An antibody Fv against a DUF6624 domain-containing protein

The starting design is an antibody Fv with no confidently modelled position on its target, a DUF6624 domain-containing protein from Streptomycetaceae. All structures and outcomes here come from computation, not experiment.

Target: MADHVDEGLRTELLARMDRDQQAREALGPAATDEEWARVNAVDADNTPWIMTVIAARGWPGRSLVGDDGATAAWLLVQHAPLEAQLTALPLLASAVAVGDAAFRDFAWLLDRIRMRQQLPQVFGSQFTRDRPSDPWQVYPMEKPEAAVDALRAAIGVDRVDTTRGILNPGT

Starting design: VH: EVQLVESGGGLVQPGGSLRLSCAASGFTVINVWVHWVRQAPGKGLEWVASINPGEGATYYADSVKGRFTISADTSKNTAYLQMNSLRAEDTAVYYCARDVFVGFTYFILYWGQGTLVTVSS VL: DIQMTQSPSSLSASVGDRVTITCRASQSIGFYLAWYQQKPGKAPKLLIYSASKLLSGVPSRFSGSRSGTDFTLTISSLQPEDFATYYCQQDNNNSYTFGQGTKVEIK

The two are predicted to dock like this:
Amino acid sequence: MADHVDEGLRTELLARMDRDQQAREALGPAATDEEWARVNAVDADNTPWIMTVIAARGWPGRSLVGDDGATAAWLLVQHAPLEAQLTALPLLASAVAVGDAAFRDFAWLLDRIRMRQQLPQVFGSQFTRDRPSDPWQVYPMEKPEAAVDALRAAIGVDRVDTTRGILNPGT
Amino acid sequence: EVQLVESGGGLVQPGGSLRLSCAASGFTVINVWVHWVRQAPGKGLEWVASINPGEGATYYADSVKGRFTISADTSKNTAYLQMNSLRAEDTAVYYCARDVFVGFTYFILYWGQGTLVTVSS
Amino acid sequence: DIQMTQSPSSLSASVGDRVTITCRASQSIGFYLAWYQQKPGKAPKLLIYSASKLLSGVPSRFSGSRSGTDFTLTISSLQPEDFATYYCQQDNNNSYTFGQGTKVEIK
């Protein structure tokens, strides 16, 4: 029953997550057009693949791909174009409702979608900066930070200020 | 302020049982990962078990599977480690710890002070 | 379980020395590696997360890097308060693994 993990799919998800993260780690404050093109090429390869998986299998949750595979699936969608994110969001929500995906992943995807729609975020998960040398700042939130911290506590995520401090060491 | 306070350590005979408690304050345990990590005298750190009560998830190191049970009582904001069939090699300081999620990964940021478990006849 | 092989197990160094500690994962763990410092009788203290990111409040003489499954903690100029035991730790799947530790002692 619990052993229906698709190990082939899980392995591919983890490999694609590693490629995604390697490309992004190479980006520095003065990232070149070539470095950005590499990130874009990785995303362009990953997005149709994950969306094909979702169309065929539904949201790849813990029961299908394990905890780490489910995190990888979420990350690929987190970095996908807005249309793909909008398609995936209700499927992720349904997986969360039955315990097959993390509520944090839903919260992050929702906030990413709202930021891309130029709307204030709900959970304070998205941080931005104007220049690569600037400190990371939380993207505008719909509610005051104290109210957002209460929502974050309810889903097991630390206060916004804790995340801000971790993202901006020494500042 | 996030705090974790372990209790329940002590001396126990081989084959015995002991229950450790981790009282949390400054956060609620229901939606976070709480870990038990142990350290035998003069030795390194060894992860033992993890729980996220809200996700209904538990994980165990191979060395303790079948003997130890991690649990939580969200009404008391406390995690527990039930240790059964104890062996001499389970002698260690047991830390309760909690991770944070940043940069698409979890890492342990908050640690308790530890509680000593000694398994000896 | 993923094995984390840490080296050296101990080293002796003088104040001002450059110290390098390595950790090798038995399989790919991406960037999901942290470095901890532990002094006798104290709980571990986080220094580096995501392989290379310095925790707020940790001195800039500490740095981390990754090459494939090999991870390195570097102390550029050892200070008296840096004599301690250092551990790497991964959590890239359903289990969590620490390296065996590296004790940094005064020469």
């Amino acid at each position: 029953m619990a052993d229906h993990v698709d190990e082939g799919l899980r392995t591919e998800l983890l490999a694609r997550m590693d490629r995604d993260q390697q490309a992004r780690e190479a980006l520095g404050p003065a990232a070149t057009d070539e470095e950005w093109a590499r990130v874009n090429a990785v995303d362009a390869d990953n997005t149709p693949w994950i969306m094909t998986v979702i169309a065929a299998r539904g949201w790849p949750g813990r029961s299908l791909v394990g905890d780490d595979g489910a995190t990888a699936a979420w990350l690929l969608v987190q970095h996908a174009p807005l249309e793909a994110q909008l398609t995936a969001l209700p499927l992720l929500a349904s997986a969360v409702a039955v315990g097959d995906a993390a509520f944090r992943d839903f919260a992050w995807l929702l906030d990413r979608i709202r930021m891309r729609q130029q709307l204030p975020q709900v959970f304070g998960s998205q941080f931005t900066r104007d220049r690569p040398s600037d400190p990371w700042q939380v993207y505008p939130m719909e509610k005051p930070e104290a109210a957002v911290d209460a929502l974050r506590a309810a889903i097991g995520v630390d206060r916004v200020d804790t995340t801000r401090g971790i993202l901006n060491p020494g500042t | 302020e996030v705090q974790l306070v372990e209790s329940g350590g002590g001396l126990v005979q081989p084959g015995g049982s002991l229950r450790l408690s981790c009282a949390a304050s400054g956060f609620t345990v229901i939606n976070v990962w709480v870990h038990w990590v142990r350290q035998a005298p003069g030795k390194g750190l060894e992860w033992v078990a993890s729980i996220n009560p809200g996700e209904g998830a538990t994980y165990y190191a191979d060395s303790v599977k079948g003997r130890f049970t991690i649990s939580a009582d969200t009404s008391k904001n406390t995690a527990y480690l039930q240790m059964n069939s104890l062996r001499a090699e389970d002698t260690a300081v047991y830390y309760c710890a909690r991770d944070v999620f940043v940069g698409f990964t979890y890492f342990i940021l908050y640690w308790g002070q530890g509680t000593l478990v000694t398994v000896s006849s | 379980d993923i094995q984390m092989t840490q080296s050296p197990s101990s080293l002796s160094a003088s104040v001002g020395d450059r110290v390098t500690i390595t950790c090798r994962a038995s399989q790919s763990i991406g960037f999901y590696l942290a470095w901890y410092q532990q002094k006798p009788g104290k709980a571990p203290k986080l220094l580096i997360y995501s392989a290379s990111k310095l925790l707020s409040g940790v001195p800039s003489r500490f740095s981390g890097s990754r090459s494939g499954t090999d991870f390195t903690l570097t102390i550029s100029s050892l200070q008296p308060e840096d004599f301690a035991t250092y551990y790497c730790q991964q959590d890239n799947n359903n289990s969590y693994t620490f390296g065996q530790g590296t004790k940094v002692e005064i020469k």

Binder residues carry H: for heavy chain or L: for light, numbered sequentially along each chain; target residues have no prefix. Each mutant is compared with the parent, the best design so far.

The first mutant, L:F31→N in CDR-L1, replaces an aromatic ring with a small amide. The phenylalanine has no assignable contacts, since the parent is not reliably docked. With this substitution in place, the target is predicted to be engaged less well. The mutant also lacks a settled pose, so contacts offer no explanation.

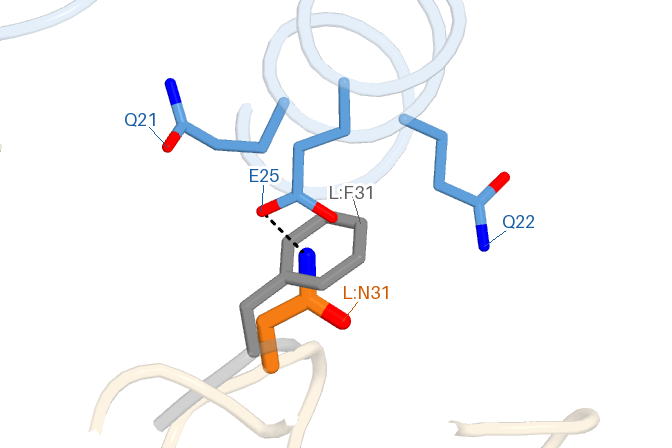
L:F31→N beside Q21, Q22 and E25, with the old side chain gray, the new one orange and target residues blue. Each close-up shows one of several predicted models, with close polar atoms joined by dashes; the text goes by what most predictions agree on, which may be fewer bonds.

In CDR-H3, H:V102→M exchanges a compact, branched side chain, likewise without known partners, for a long, flexible one. The mutant plausibly binds worse in the model. Its placement remains uncertain, and the valine stays.

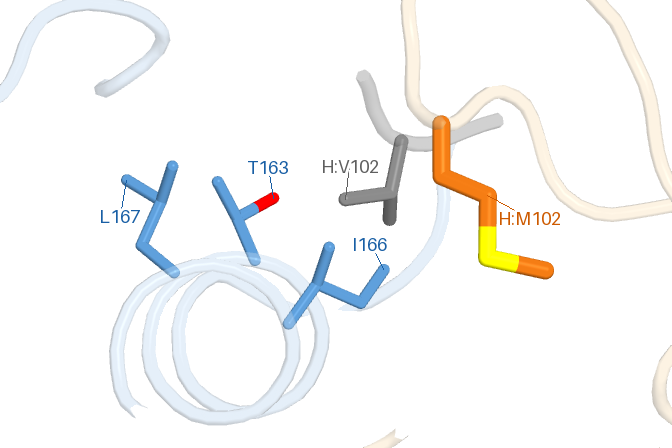
H:V102→M with T163, I166 and L167.

L:S56→L makes a polar CDR-L2 position hydrophobic; the serine's contacts are also undefined. After this substitution, the binder is expected to lose affinity. Again no dependable pose emerges to show why, and the parent is kept.

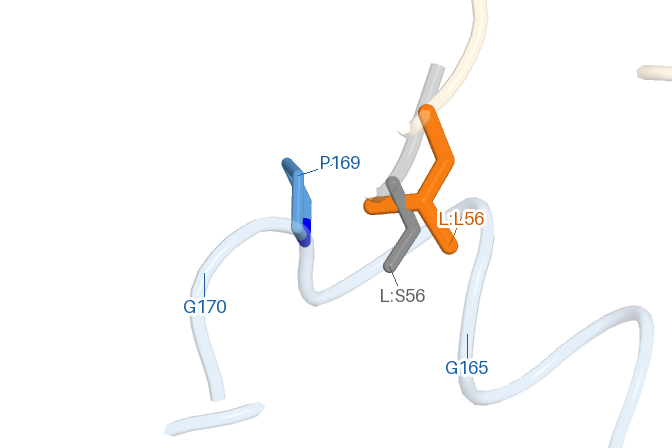
L:S56→L with G165, P169 and G170.

H:Y106→D puts a short acid in CDR-H3 in place of a tyrosine with no established contacts. This mutant is predicted to outperform the parent, and takes its place. The Fv now docks confidently, with H:D106 forming a salt bridge to R104. Charge pairing may help, as may the removal of a bulky ring.

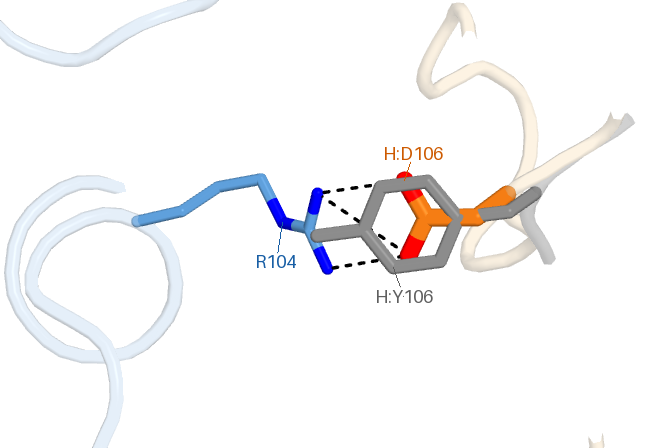
H:Y106→D with R104.

The next mutant combines H:E55→M and L:N93→S. The CDR-H2 glutamate forms a salt bridge with R62, while the CDR-L3 asparagine hydrogen-bonds to R10 and rests against D68. The computed result is a loss in binding, so both original residues stay. The pose becomes uncertain. Methionine cannot pair with a charge and serine has a shorter reach, so either could be responsible.

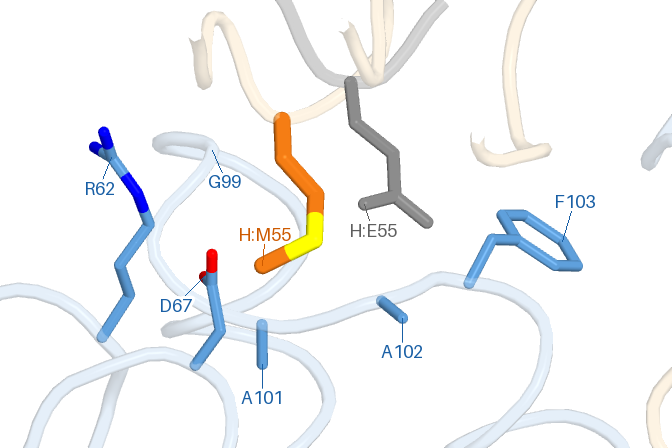
H:E55→M with R62, D67, A102 and neighbouring target residues.

L:L54→V shortens a CDR-L2 leucine that only grazes P169. Predicted binding is about the same, and the parent stands. Valine grazes P169 too, suggesting that this peripheral contact matters little.

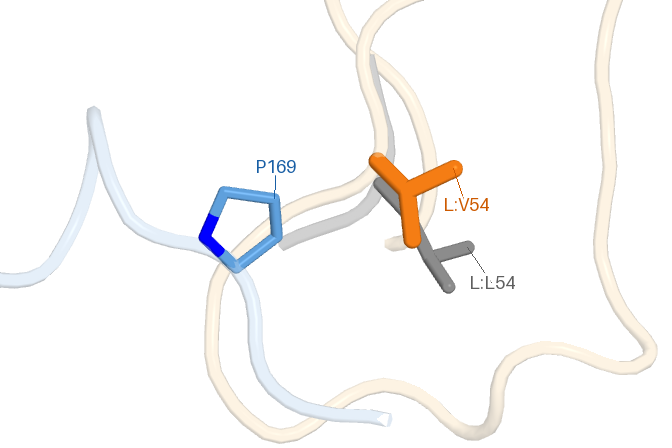
L:L54→V with P169.

H:D106→N removes the charge from the residue paired with R104 while preserving its shape. The target is engaged about as well in the model, and aspartate is retained. Asparagine hydrogen-bonds to R104, and L:F31 gains contact with E25. The salt bridge therefore appears dispensable.

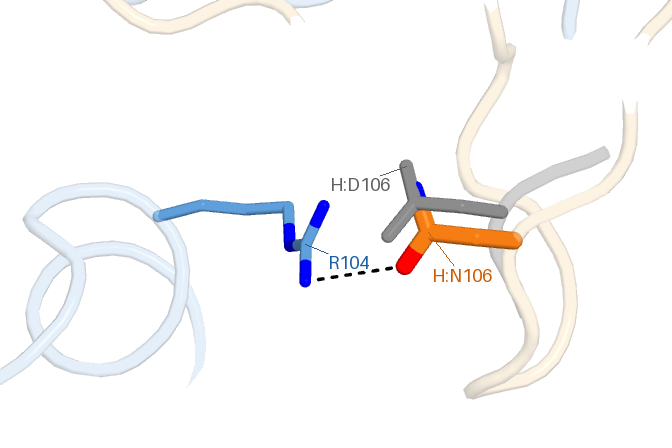
H:D106→N with R104.

H:N31→K and H:D106→T come together. The CDR-H1 asparagine hydrogen-bonds to the backbone of A154 and lies against I155; the aspartate pairs with R104. The mutant plausibly binds as well as the parent in the model, and is not adopted. Lysine lies along A154 and G156, threonine hardly reaches R104, and H:Y59 loses a hydrogen bond to D67. Unless lysine masks a cost, the earlier gain at H:106 probably owes more to replacing tyrosine with something small and polar than to charge.

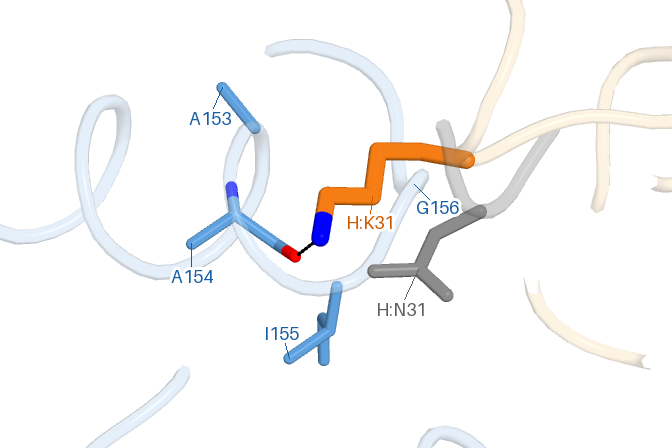
H:N31→K with A153, A154, I155 and G156.

H:N31→Q lengthens by one carbon the amide that meets A154 and I155. The expected affinity is on a par with the parent's, and asparagine stays. Glutamine keeps the I155 contact without the backbone hydrogen bond, while H:V100 loses contact with D158. That hydrogen bond seems to contribute little.

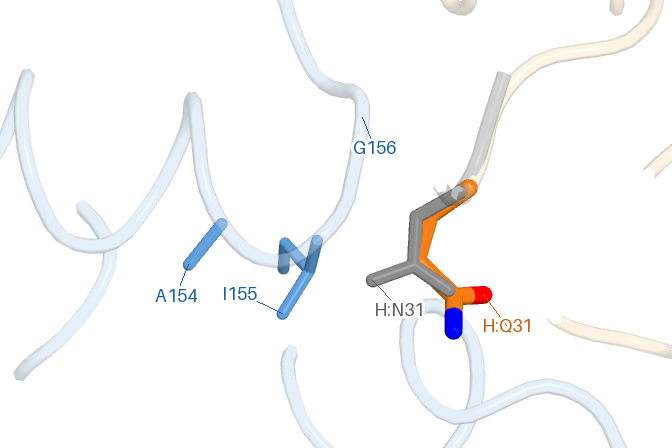
H:N31→Q with A154, I155 and G156.

Two CDR-H3 rings change in H:F101→I with H:F107→Y. The first lies against R104 and W108, and the second just brushes I166. The parent is predicted to remain by far the better binder. The mutant has no reliable pose. Isoleucine lacks the flat face that suits arginine and tryptophan, a likely cause, though the added hydroxyl at H:107 cannot be ruled out.

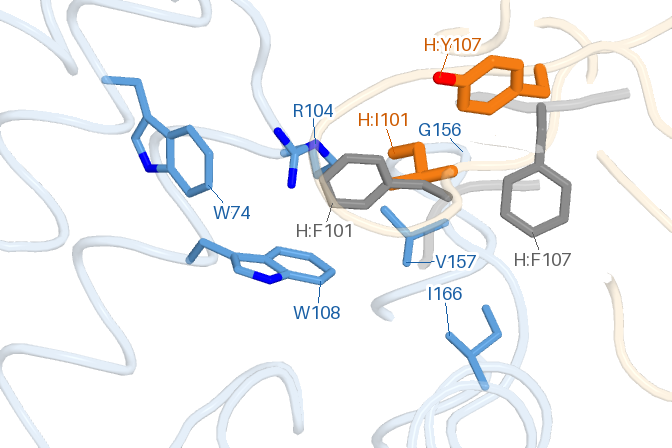
H:F101→I and H:F107→Y with W74, R104, W108, G156, V157 and I166.

L:G30→Y adds a large side chain in CDR-L1, where glycine makes only glancing contact with D18. The computed result is a gain in binding, and the mutant becomes the parent. Tyrosine settles against L14 and D18, and neighbouring L:F31 now reaches M17. The ring probably covers exposed helix surface, its partly polar character suiting a patch that is both hydrophobic and acidic.

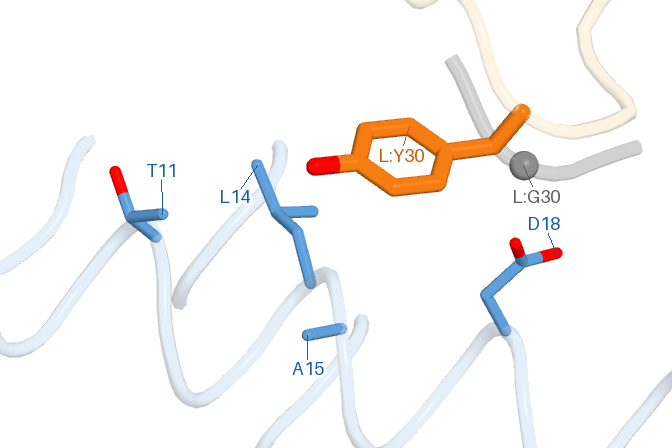
L:G30→Y with T11, L14, A15 and D18.

H:F101→Y is paired with L:L55→M. The phenylalanine sits against R104 and W108, while the CDR-L2 leucine scarcely meets I166. Predicted binding improves, and both substitutions are carried forward. Tyrosine preserves the ring's contacts and adds V157, while methionine packs against I166. Either extension could improve the fit, and their shares cannot be separated.

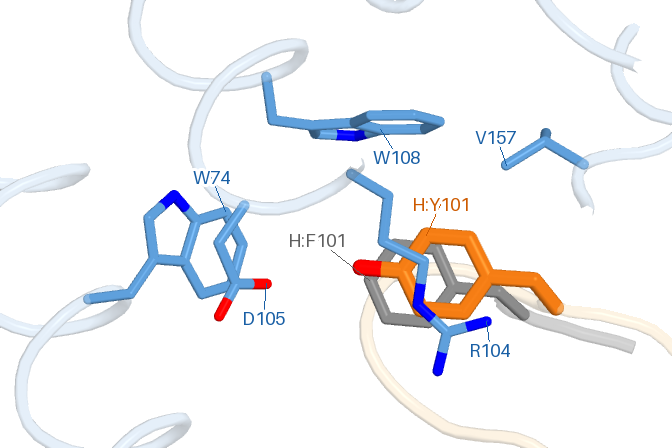
H:F101→Y with W74, R104, D105, W108 and V157.

H:V102→L and H:Y110→G alter CDR-H3 together. The valine packs against I166, and the tyrosine lightly touches D158 and T162. With these substitutions, the target is predicted to be engaged far less well, and the parent is kept. Confident docking is lost. Since methionine also fared worse at H:102, room there may be limited, but glycine at H:110 could equally unsettle the base of the loop.

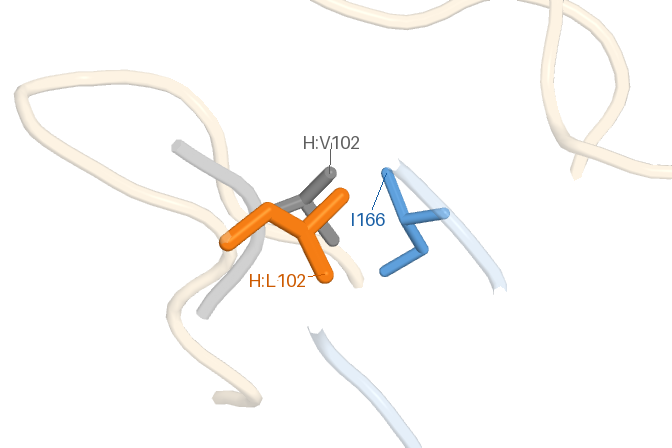
H:V102→L with I166.

H:F104→G and L:N92→F remove one ring and introduce another. The CDR-H3 phenylalanine contacts Q21, W74 and L75, whereas the CDR-L3 asparagine barely reaches D68. The mutant plausibly binds better in the model, and becomes the parent. Glycine only skims T71 and W74, but L:F92 lies against L14 and D68. Elsewhere, H:N31 gains contact with I155 and H:V100 with D158 and I166, while H:Y101 loses V157. The new ring may bury more of L14, or the smaller residue may let CDR-H3 reseat; neither substitution is tested alone.

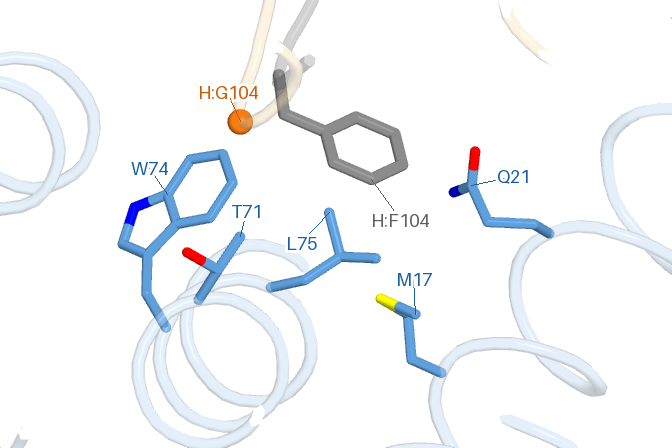
H:F104→G with M17, Q21, T71, W74 and L75.

H:N52→K introduces a positive charge in CDR-H2, where asparagine has no persistent target contact. The binder is expected to show about the same affinity, and the parent stands. Lysine comes close to the like charges of R62 and R104 without evident penalty, perhaps because it can bend toward solvent.

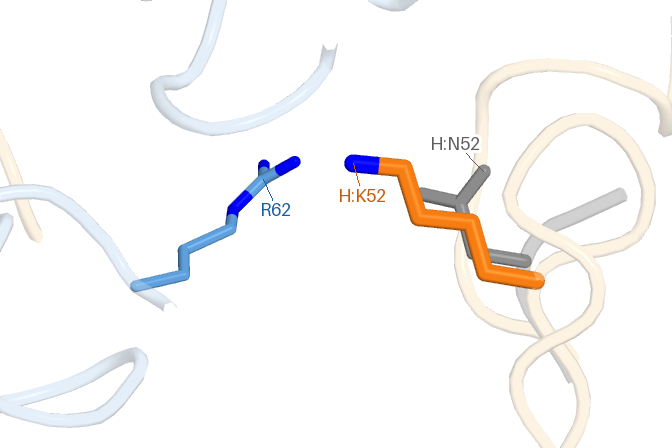
H:N52→K with R62.

The best design overall carries H:F101→Y, H:F104→G, H:Y106→D, L:G30→Y, L:L55→M and L:N92→F. It has a confidently modelled interface and is predicted to bind far better than the starting design.

Final design: VH: EVQLVESGGGLVQPGGSLRLSCAASGFTVINVWVHWVRQAPGKGLEWVASINPGEGATYYADSVKGRFTISADTSKNTAYLQMNSLRAEDTAVYYCARDVYVGGTDFILYWGQGTLVTVSS VL: DIQMTQSPSSLSASVGDRVTITCRASQSIYFYLAWYQQKPGKAPKLLIYSASKLMSGVPSRFSGSRSGTDFTLTISSLQPEDFATYYCQQDFNNSYTFGQGTKVEIK

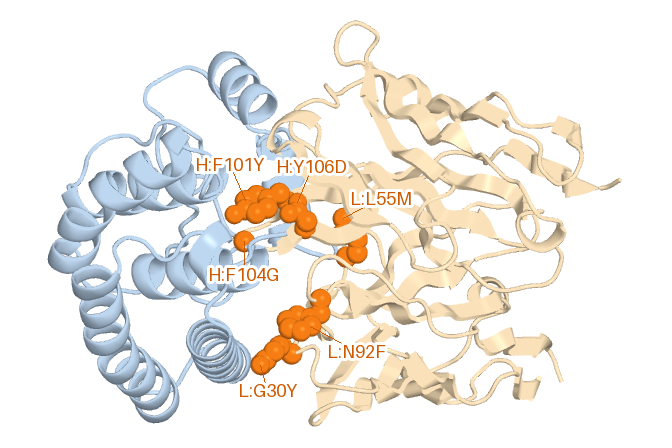
The final complex, with the target pale blue, the binder pale orange and side chains that differ from the start as orange spheres.

For this target, the predictions favor an aromatic ring at H:101 against R104 and W108; in the final design, the tyrosine also hydrogen-bonds to D105. Beside R104, they favor a small polar residue at H:106, with charge apparently optional. The helix bearing L14, M17 and D18 takes aromatic cover from L:Y30, L:F31, L:Y32 and L:F92, with the clearest evidence for L:Y30. I166 gathers hydrophobic contacts from H:V100, H:V102, L:Y49 and L:M55.

Polar partners complete the modelled interface: H:E55 with R62, L:N93 with R10, L:S56 with the G165 backbone, and the untested salt bridges of H:R98 with D158 and L:R66 with D18. H:31, H:52 and L:54 tolerate the substitutions tried. The predictions weigh against tyrosine at H:106 and, judging from the undocked start, asparagine at L:31, leucine at L:56 and methionine at H:102. They also disfavor three pairs whose members share the suspicion: H:F101→I with H:F107→Y, H:V102→L with H:Y110→G, and H:E55→M with L:N93→S.